The target is a helix-turn-helix protein from Streptomyces, or possibly one domain of it: MGDQVWEDGDMRAEKPRSYVIEGQWPYAVLDEEAPVAAHYGQEVALRVAEAMKLRGLTQEALARRADLGQVTISRVLQGEVYPDLVTLAKLEQALRADVYPTGLYRVHE

The starting binder is a nanobody, numbered sequentially along its chain: QVQLVESGGGLVQPGRSLRLSCAASGYTSRIKWMAWYRQAPGKQRELVASISRSGYTDYADSVKGRFTISRDNGKNTVYLQMNSLKPEDTAVYYCNVGANDYWGQGTQVTVSS

The site centres on a helical stretch of the target, where charged Glu43, Arg47, Glu50 and Lys53 mingle with nonpolar Leu46, Ala51 and Leu54. Target loops add Tyr27, Val29 and Asp98. At the start, the binder's CDR1 reaches the Tyr27 loop and the helix, CDR2 lies along the helix, and CDR3 touches Tyr27. All structures here, and all verdicts on whether binding rises, falls or holds, come from computation rather than measurement.

## Candidate 1: S52L + G98N

The binder's Ser52, in CDR2, hydrogen-bonds to target Glu43, while Gly98, in CDR3, only grazes target Tyr27. What happens when both grow larger?

Result: The pair is predicted to strengthen binding and becomes the best design so far. Leu52 packs against target Leu46, and Asn98 against Tyr27. Binder Lys32 and Ser50 gain hydrogen bonds to target Gln42 and Glu50, while CDR1 loses its bonds to target Glu22. The new packing probably helps, though neither mutation is tested alone.

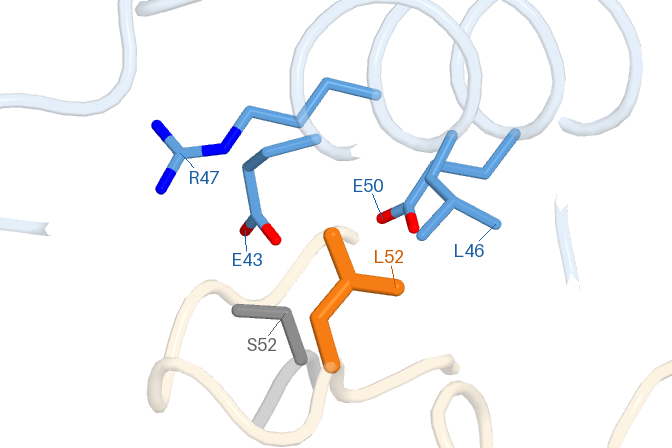
S52L, with the old side chain in gray, the new one in orange, and target Glu43, Leu46, Arg47 and Glu50 in blue. The close-ups each come from a single predicted structure, whose polar contacts are dashed; the discussion ignores those that don't recur across predictions.

## Candidate 2: D58H + N98I

Asp58, in CDR2, touches target Leu54 and forms a salt bridge with Arg55, but lies against the like-charged Glu50. Asn98 rests on target Tyr27. How do histidine and isoleucine compare?

Result: This candidate scores far below the best design so far. No reliable pose emerges, so contacts cannot explain the drop.

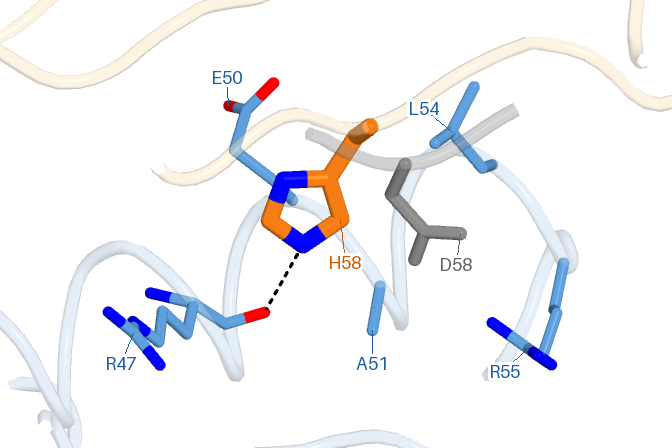
D58H near target Glu50, Leu54 and Arg55.

## Candidate 3: S50R + L52R + N98D

In CDR2, Ser50 hydrogen-bonds to target Glu50 and Leu52 meets target Leu46; Asn98 contacts target Tyr27. What do three new charges do?

Result: They are predicted to diminish binding sharply, and the binder cannot be placed with confidence. Although the helix offers acidic partners, two long arginines may crowd it or repel its Arg47.

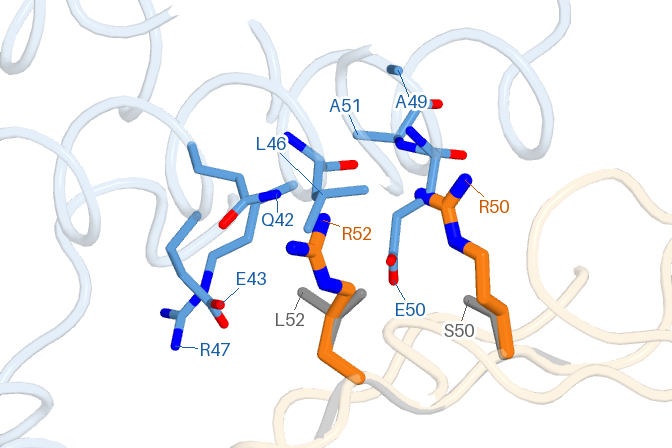
L52R and S50R laid onto the earlier design's pose, near target Glu43, Leu46, Arg47 and Glu50.

## Candidate 4: S50I + S54G + A99T

Ser50 and Ser54, in CDR2, hydrogen-bond to target Glu50 and Glu43 respectively. Ala99, in CDR3, packs against target Tyr27. How does the interface respond to replacing all three?

Result: Predicted binding weakens. Ile50 still touches Glu50 but cannot hydrogen-bond to it, and neither Gly54 nor Thr99 holds a steady contact. Binder Arg30 regains target Glu22, while Lys32 lets go of target Tyr27 and Gln42. Removing two hydroxyl partners for the glutamates is a plausible cost.

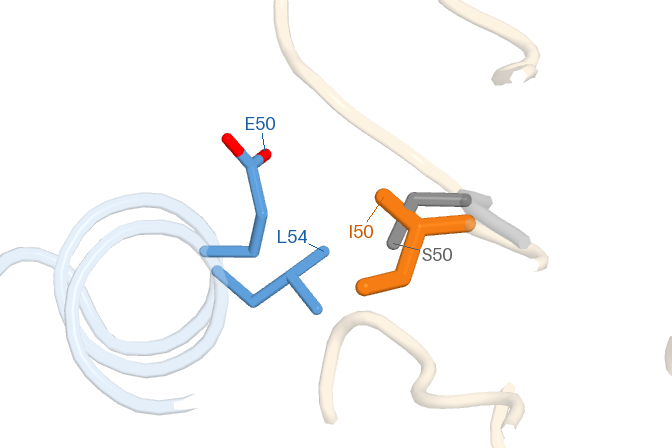
S50I beside target Glu50 and Leu54.

## Candidate 5: Y56F + D58L + A99S

Tyr56, in CDR2, lies against target Arg47, Glu50 and Asp98. Asp58 pairs with target Arg55, and Ala99 touches target Tyr27. What follows from making CDR2 less polar and CDR3 more so?

Result: The candidate scores below the best design so far. Phe56 loses Glu50, and Leu58 gives up the salt bridge while packing against target Glu50, Ala51 and Leu54. Ser99 adds hydrogen bonds to target Tyr27 and Lys53. These mixed changes identify no single cause.

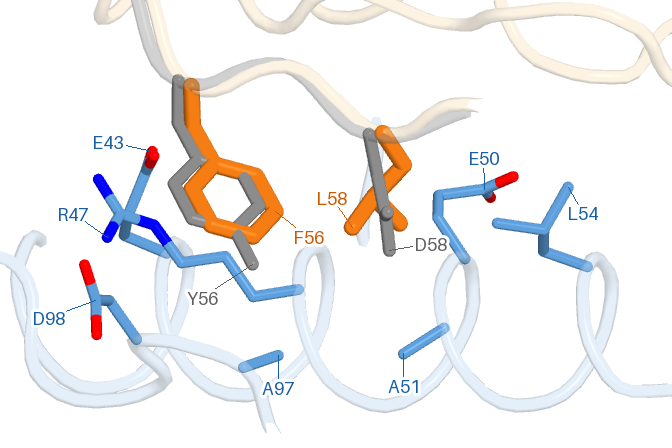
Y56F and D58L among target Arg47, Glu50, Ala51, Leu54 and Asp98.

## Candidate 6: S54T + Y56F

Ser54 bonds to target Glu43, and Tyr56 covers target Arg47, Glu50 and Asp98. What is the effect of adding a methyl to one and taking a hydroxyl from the other?

Result: Together they are predicted to weaken binding. Thr54 hydrogen-bonds to both Glu43 and Arg47, but Phe56 loses Glu50 and binder Lys32 loses its bond to target Gln42. The contacts do not clearly account for the decline.

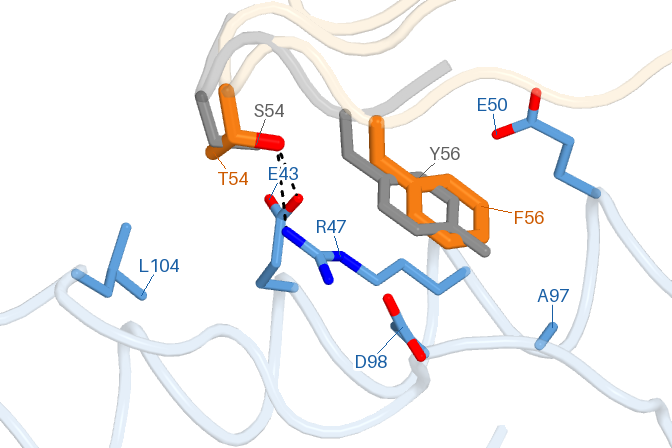
Y56F and S54T near target Glu43, Arg47, Glu50 and Asp98.

## Candidate 7: S54D + N98R

Ser54 hydrogen-bonds to target Glu43, and Asn98 leans on target Tyr27. How do an acid and a base fare in their places?

Result: Predicted binding falls steeply, with no trustworthy pose. Asp54 would put a negative charge beside Glu43, so repulsion is a reasonable guess, but Arg98 could also be responsible.

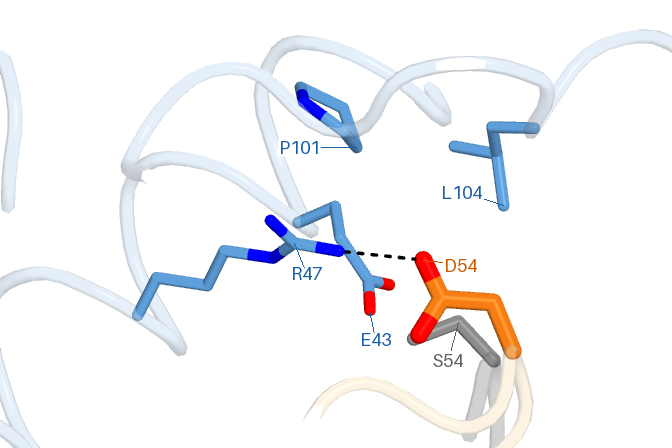
S54D near target Glu43 and Arg47.

## Candidate 8: W33V + D58L

Trp33, in CDR1, now packs only against target Tyr27. Asp58 still sits between an attractive Arg55 and a repulsive Glu50 on the target. What do two aliphatic side chains offer?

Result: They are predicted to boost binding, and this becomes the best design so far. Val33 touches Tyr27 and Glu50, Leu58 packs against Glu50 and Ala51, and binder Arg30 recovers its salt bridge with target Glu22. Binder Ala99 loses Tyr27. Relieving the repulsion may help, but D58L also appears in the lower-scoring candidate 5, so its partner mutations seem to matter.

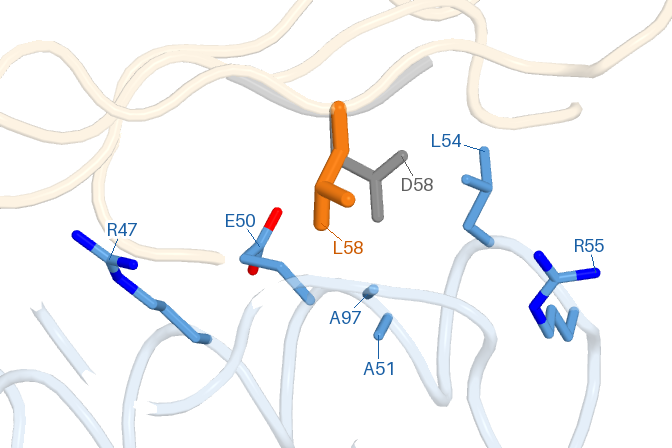
D58L beside target Glu50, Ala51, Leu54 and Arg55.

## Candidate 9: L52E + L58F + Y59F

Leu52 contacts target Leu46, Leu58 contacts target Glu50 and Ala51, and Tyr59 just brushes target Leu54. What do a glutamate and two phenylalanines bring to CDR2?

Result: This version scores far below the best design so far. Glu52 forms a salt bridge with target Arg47 but approaches the like-charged Glu43, to which binder Ser54 loses its hydrogen bond. Phe58 spreads across the helix, while binder Val33 and Ser50 stop packing against Glu50; Phe59 remains peripheral. Repulsion and added bulk may both disturb the fit.

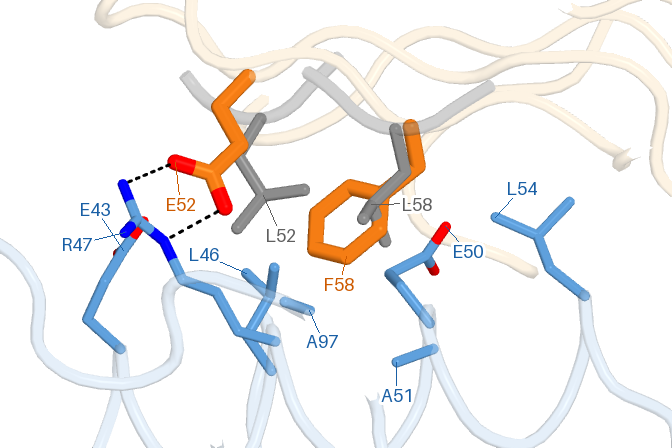
L58F and L52E along target Glu43, Leu46, Arg47, Glu50 and Leu54.

## Candidate 10: R53K + Y56F

Arg53, in CDR2, has no lasting target contact. Tyr56 packs against target Arg47 and Asp98 and now hydrogen-bonds to the Asp98 backbone. Do these conservative swaps matter?

Result: Predicted binding is about unchanged, and neither mutation is kept. Lys53 of the binder also makes no steady contact, and Phe56 retains the packing without the hydrogen bond. Binder Tyr27 gains a bond to target Glu22. The ring may matter more than its hydroxyl here.

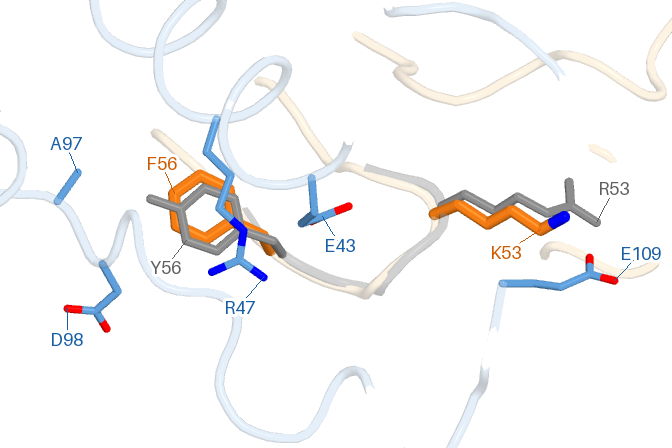
Y56F and R53K, with target Glu43, Arg47 and Asp98.

## Candidate 11: V33R + Y56R + Y59T

Val33 touches target Tyr27 and Glu50, Tyr56 rests on target Arg47 and Asp98, and Tyr59 skims target Leu54. How do two arginines and a threonine perform?

Result: The trio is predicted to weaken binding greatly and yields no dependable pose. Arg56 might repel Arg47, and Arg33 might fit poorly, but neither idea can be checked against contacts.

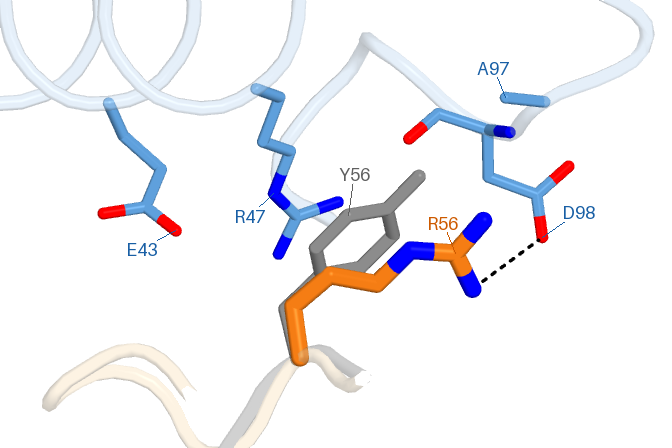
Y56R near target Arg47 and Asp98.

## Candidate 12: S29P + R30I + S54T

In CDR1, Ser29 has no steady partner, while Arg30 touches target Val29 and forms a salt bridge with target Glu22. Ser54 bonds to target Glu43. Where do proline, isoleucine and threonine leave the design?

Result: It scores above the best design so far and takes its place. Ile30 keeps Val29 but loses Glu22, and Thr54 adds packing to its Glu43 hydrogen bond. Binder Tyr37 loses target Lys53. Pro29 makes no steady contact, though it may stiffen the loop. S54T also appears in the lower-scoring candidate 6, so it cannot simply take the credit.

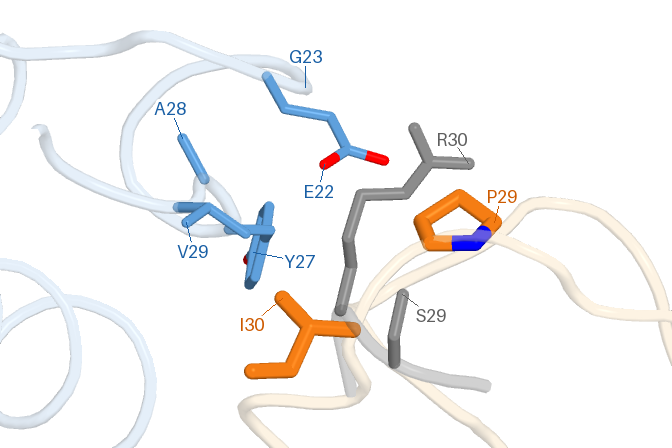
R30I and S29P near target Glu22, Tyr27 and Val29.

## Candidate 13: S50F + Y56G + L58V

Ser50 bonds to target Glu50, Tyr56 holds target Arg47 and Asp98, and Leu58 meets target Glu50 and Ala51. What happens when bulk is redistributed across CDR2?

Result: Predicted binding diminishes markedly. Phe50 packs against target Glu50, Ala51 and Leu54, Val58 shifts to Leu54 and Ala97, and Gly56 hardly reaches Arg47. Losing the ring at 56 and the hydrogen bond at 50 probably outweighs the gains, including a salt bridge from binder Asp61 to target Arg55.

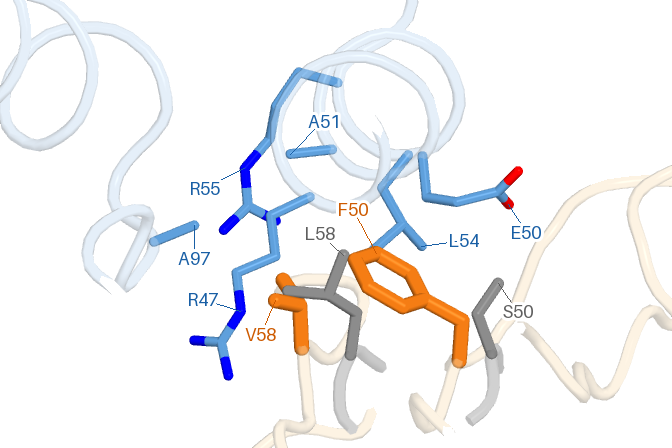
L58V and S50F near target Glu50, Ala51, Leu54 and Ala97.

## Candidate 14: K32Q + Y56F

Lys32, in CDR1, packs against target Tyr27 and Leu46, while Tyr56 keeps its hold on target Arg47 and Asp98. What comes of removing a charge and a hydroxyl?

Result: The candidate scores about level with the best design so far, which stays. Both positions retain their packing. Gln32 gains a hydrogen bond to the backbone of target Ala28, and Phe56 loses the one to Asp98, so the changes may offset or both be minor.

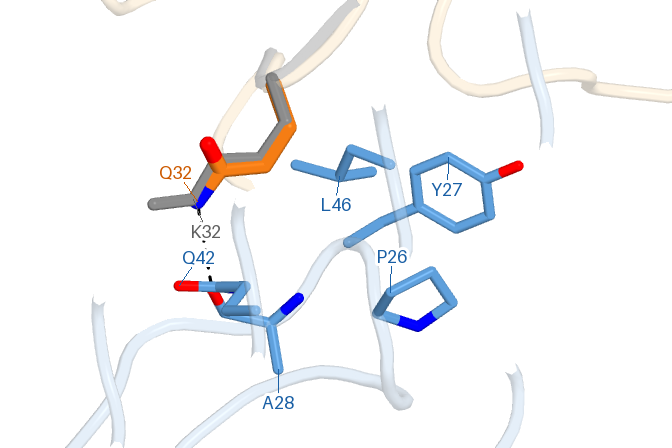
K32Q beside target Tyr27, Ala28 and Leu46.

## Candidate 15: L52I + L58I + Y59M

Leu52 sits on target Leu46, Leu58 on target Glu50 and Ala51, and Tyr59 at the fringe of target Leu54. Does side-chain shape make a difference?

Result: Predicted binding holds roughly steady, and the mutations are not carried forward. Ile52 additionally reaches target Glu43 and Arg47, Ile58 reaches Leu54, and Met59 stays marginal. Either aliphatic isomer seems to serve, and extra contacts need not bring a gain.

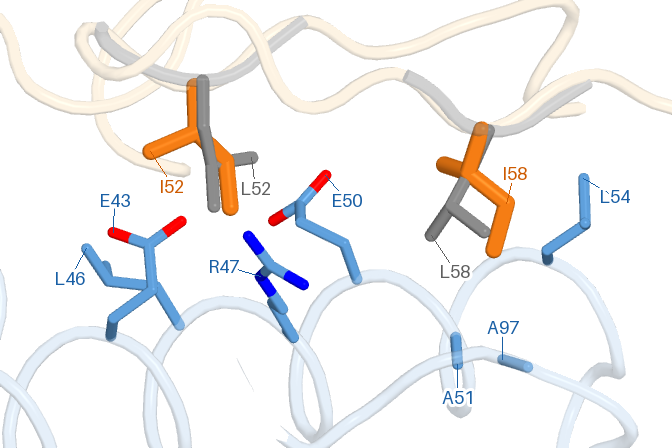
L52I and L58I along target Glu43, Leu46, Arg47, Glu50, Ala51 and Leu54.

## Candidate 16: Y56F + N98I

Tyr56 engages target Arg47 and Asp98, and the binder's Asn98 packs against target Tyr27. How does a more hydrophobic pair compare?

Result: It scores below the best design so far. Phe56 keeps its packing but loses the backbone hydrogen bond, Ile98 has no steady contact, and Pro29 replaces Ile30 against target Val29. Since two candidates with Y56F hold level, N98I is the likelier cause.

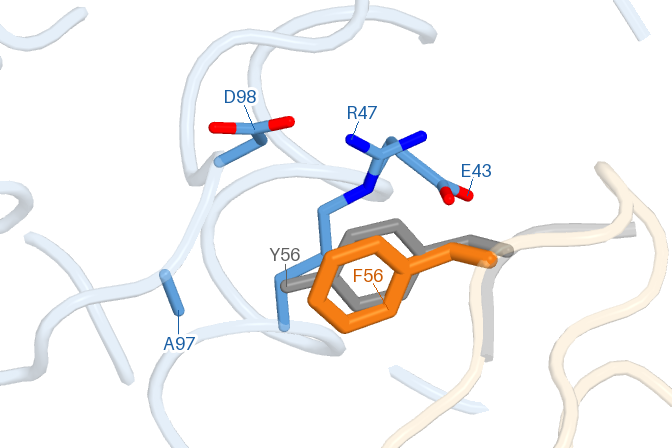
Y56F near target Arg47 and Asp98.

## What the target wants

The best design overall is candidate 12, carrying S29P + R30I + W33V + S52L + S54T + D58L + G98N. It scores far above the start, with a confidently modelled interface: QVQLVESGGGLVQPGRSLRLSCAASGYTPIIKVMAWYRQAPGKQRELVASILRTGYTLYADSVKGRFTISRDNGKNTVYLQMNSLKPEDTAVYYCNVNANDYWGQGTQVTVSS

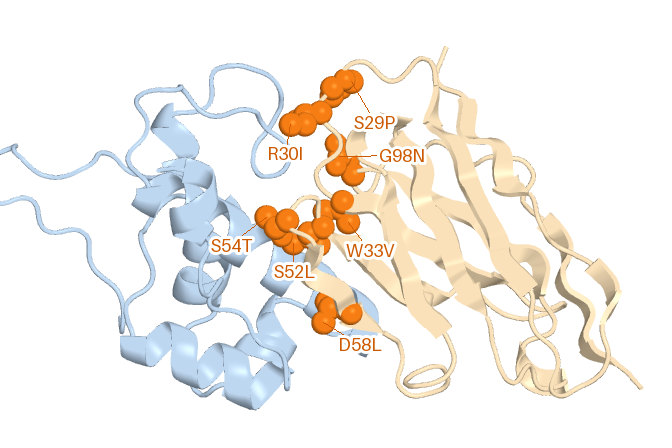
The final complex, with the target pale blue, the binder pale orange and the side chains that differ from the start as orange spheres.

The predictions favor a CDR2 that matches the helix's mixed chemistry. Small hydroxyl side chains at binder positions 50 and 54 bond to target Glu50 and Glu43. Leucine or isoleucine at 52 and 58 covers target Leu46 and Ala51, and an aromatic ring at 56, preferably tyrosine, lies against target Arg47 and Asp98. Framework Leu47 adds packing against target Lys53 and Leu54.

At the target's Tyr27 loop, the predictions favor lysine or glutamine at binder position 32, a compact valine at 33 and asparagine at 98, with Ile30 against target Val29.

They disfavor bulk at 50, rings at 58, losing the ring at 56 and replacing Asn98. Every candidate that introduces arginine, aspartate or glutamate scores far lower, perhaps because the target's opposite charges lie so close together. Since mutations always come in groups, these preferences remain inferences.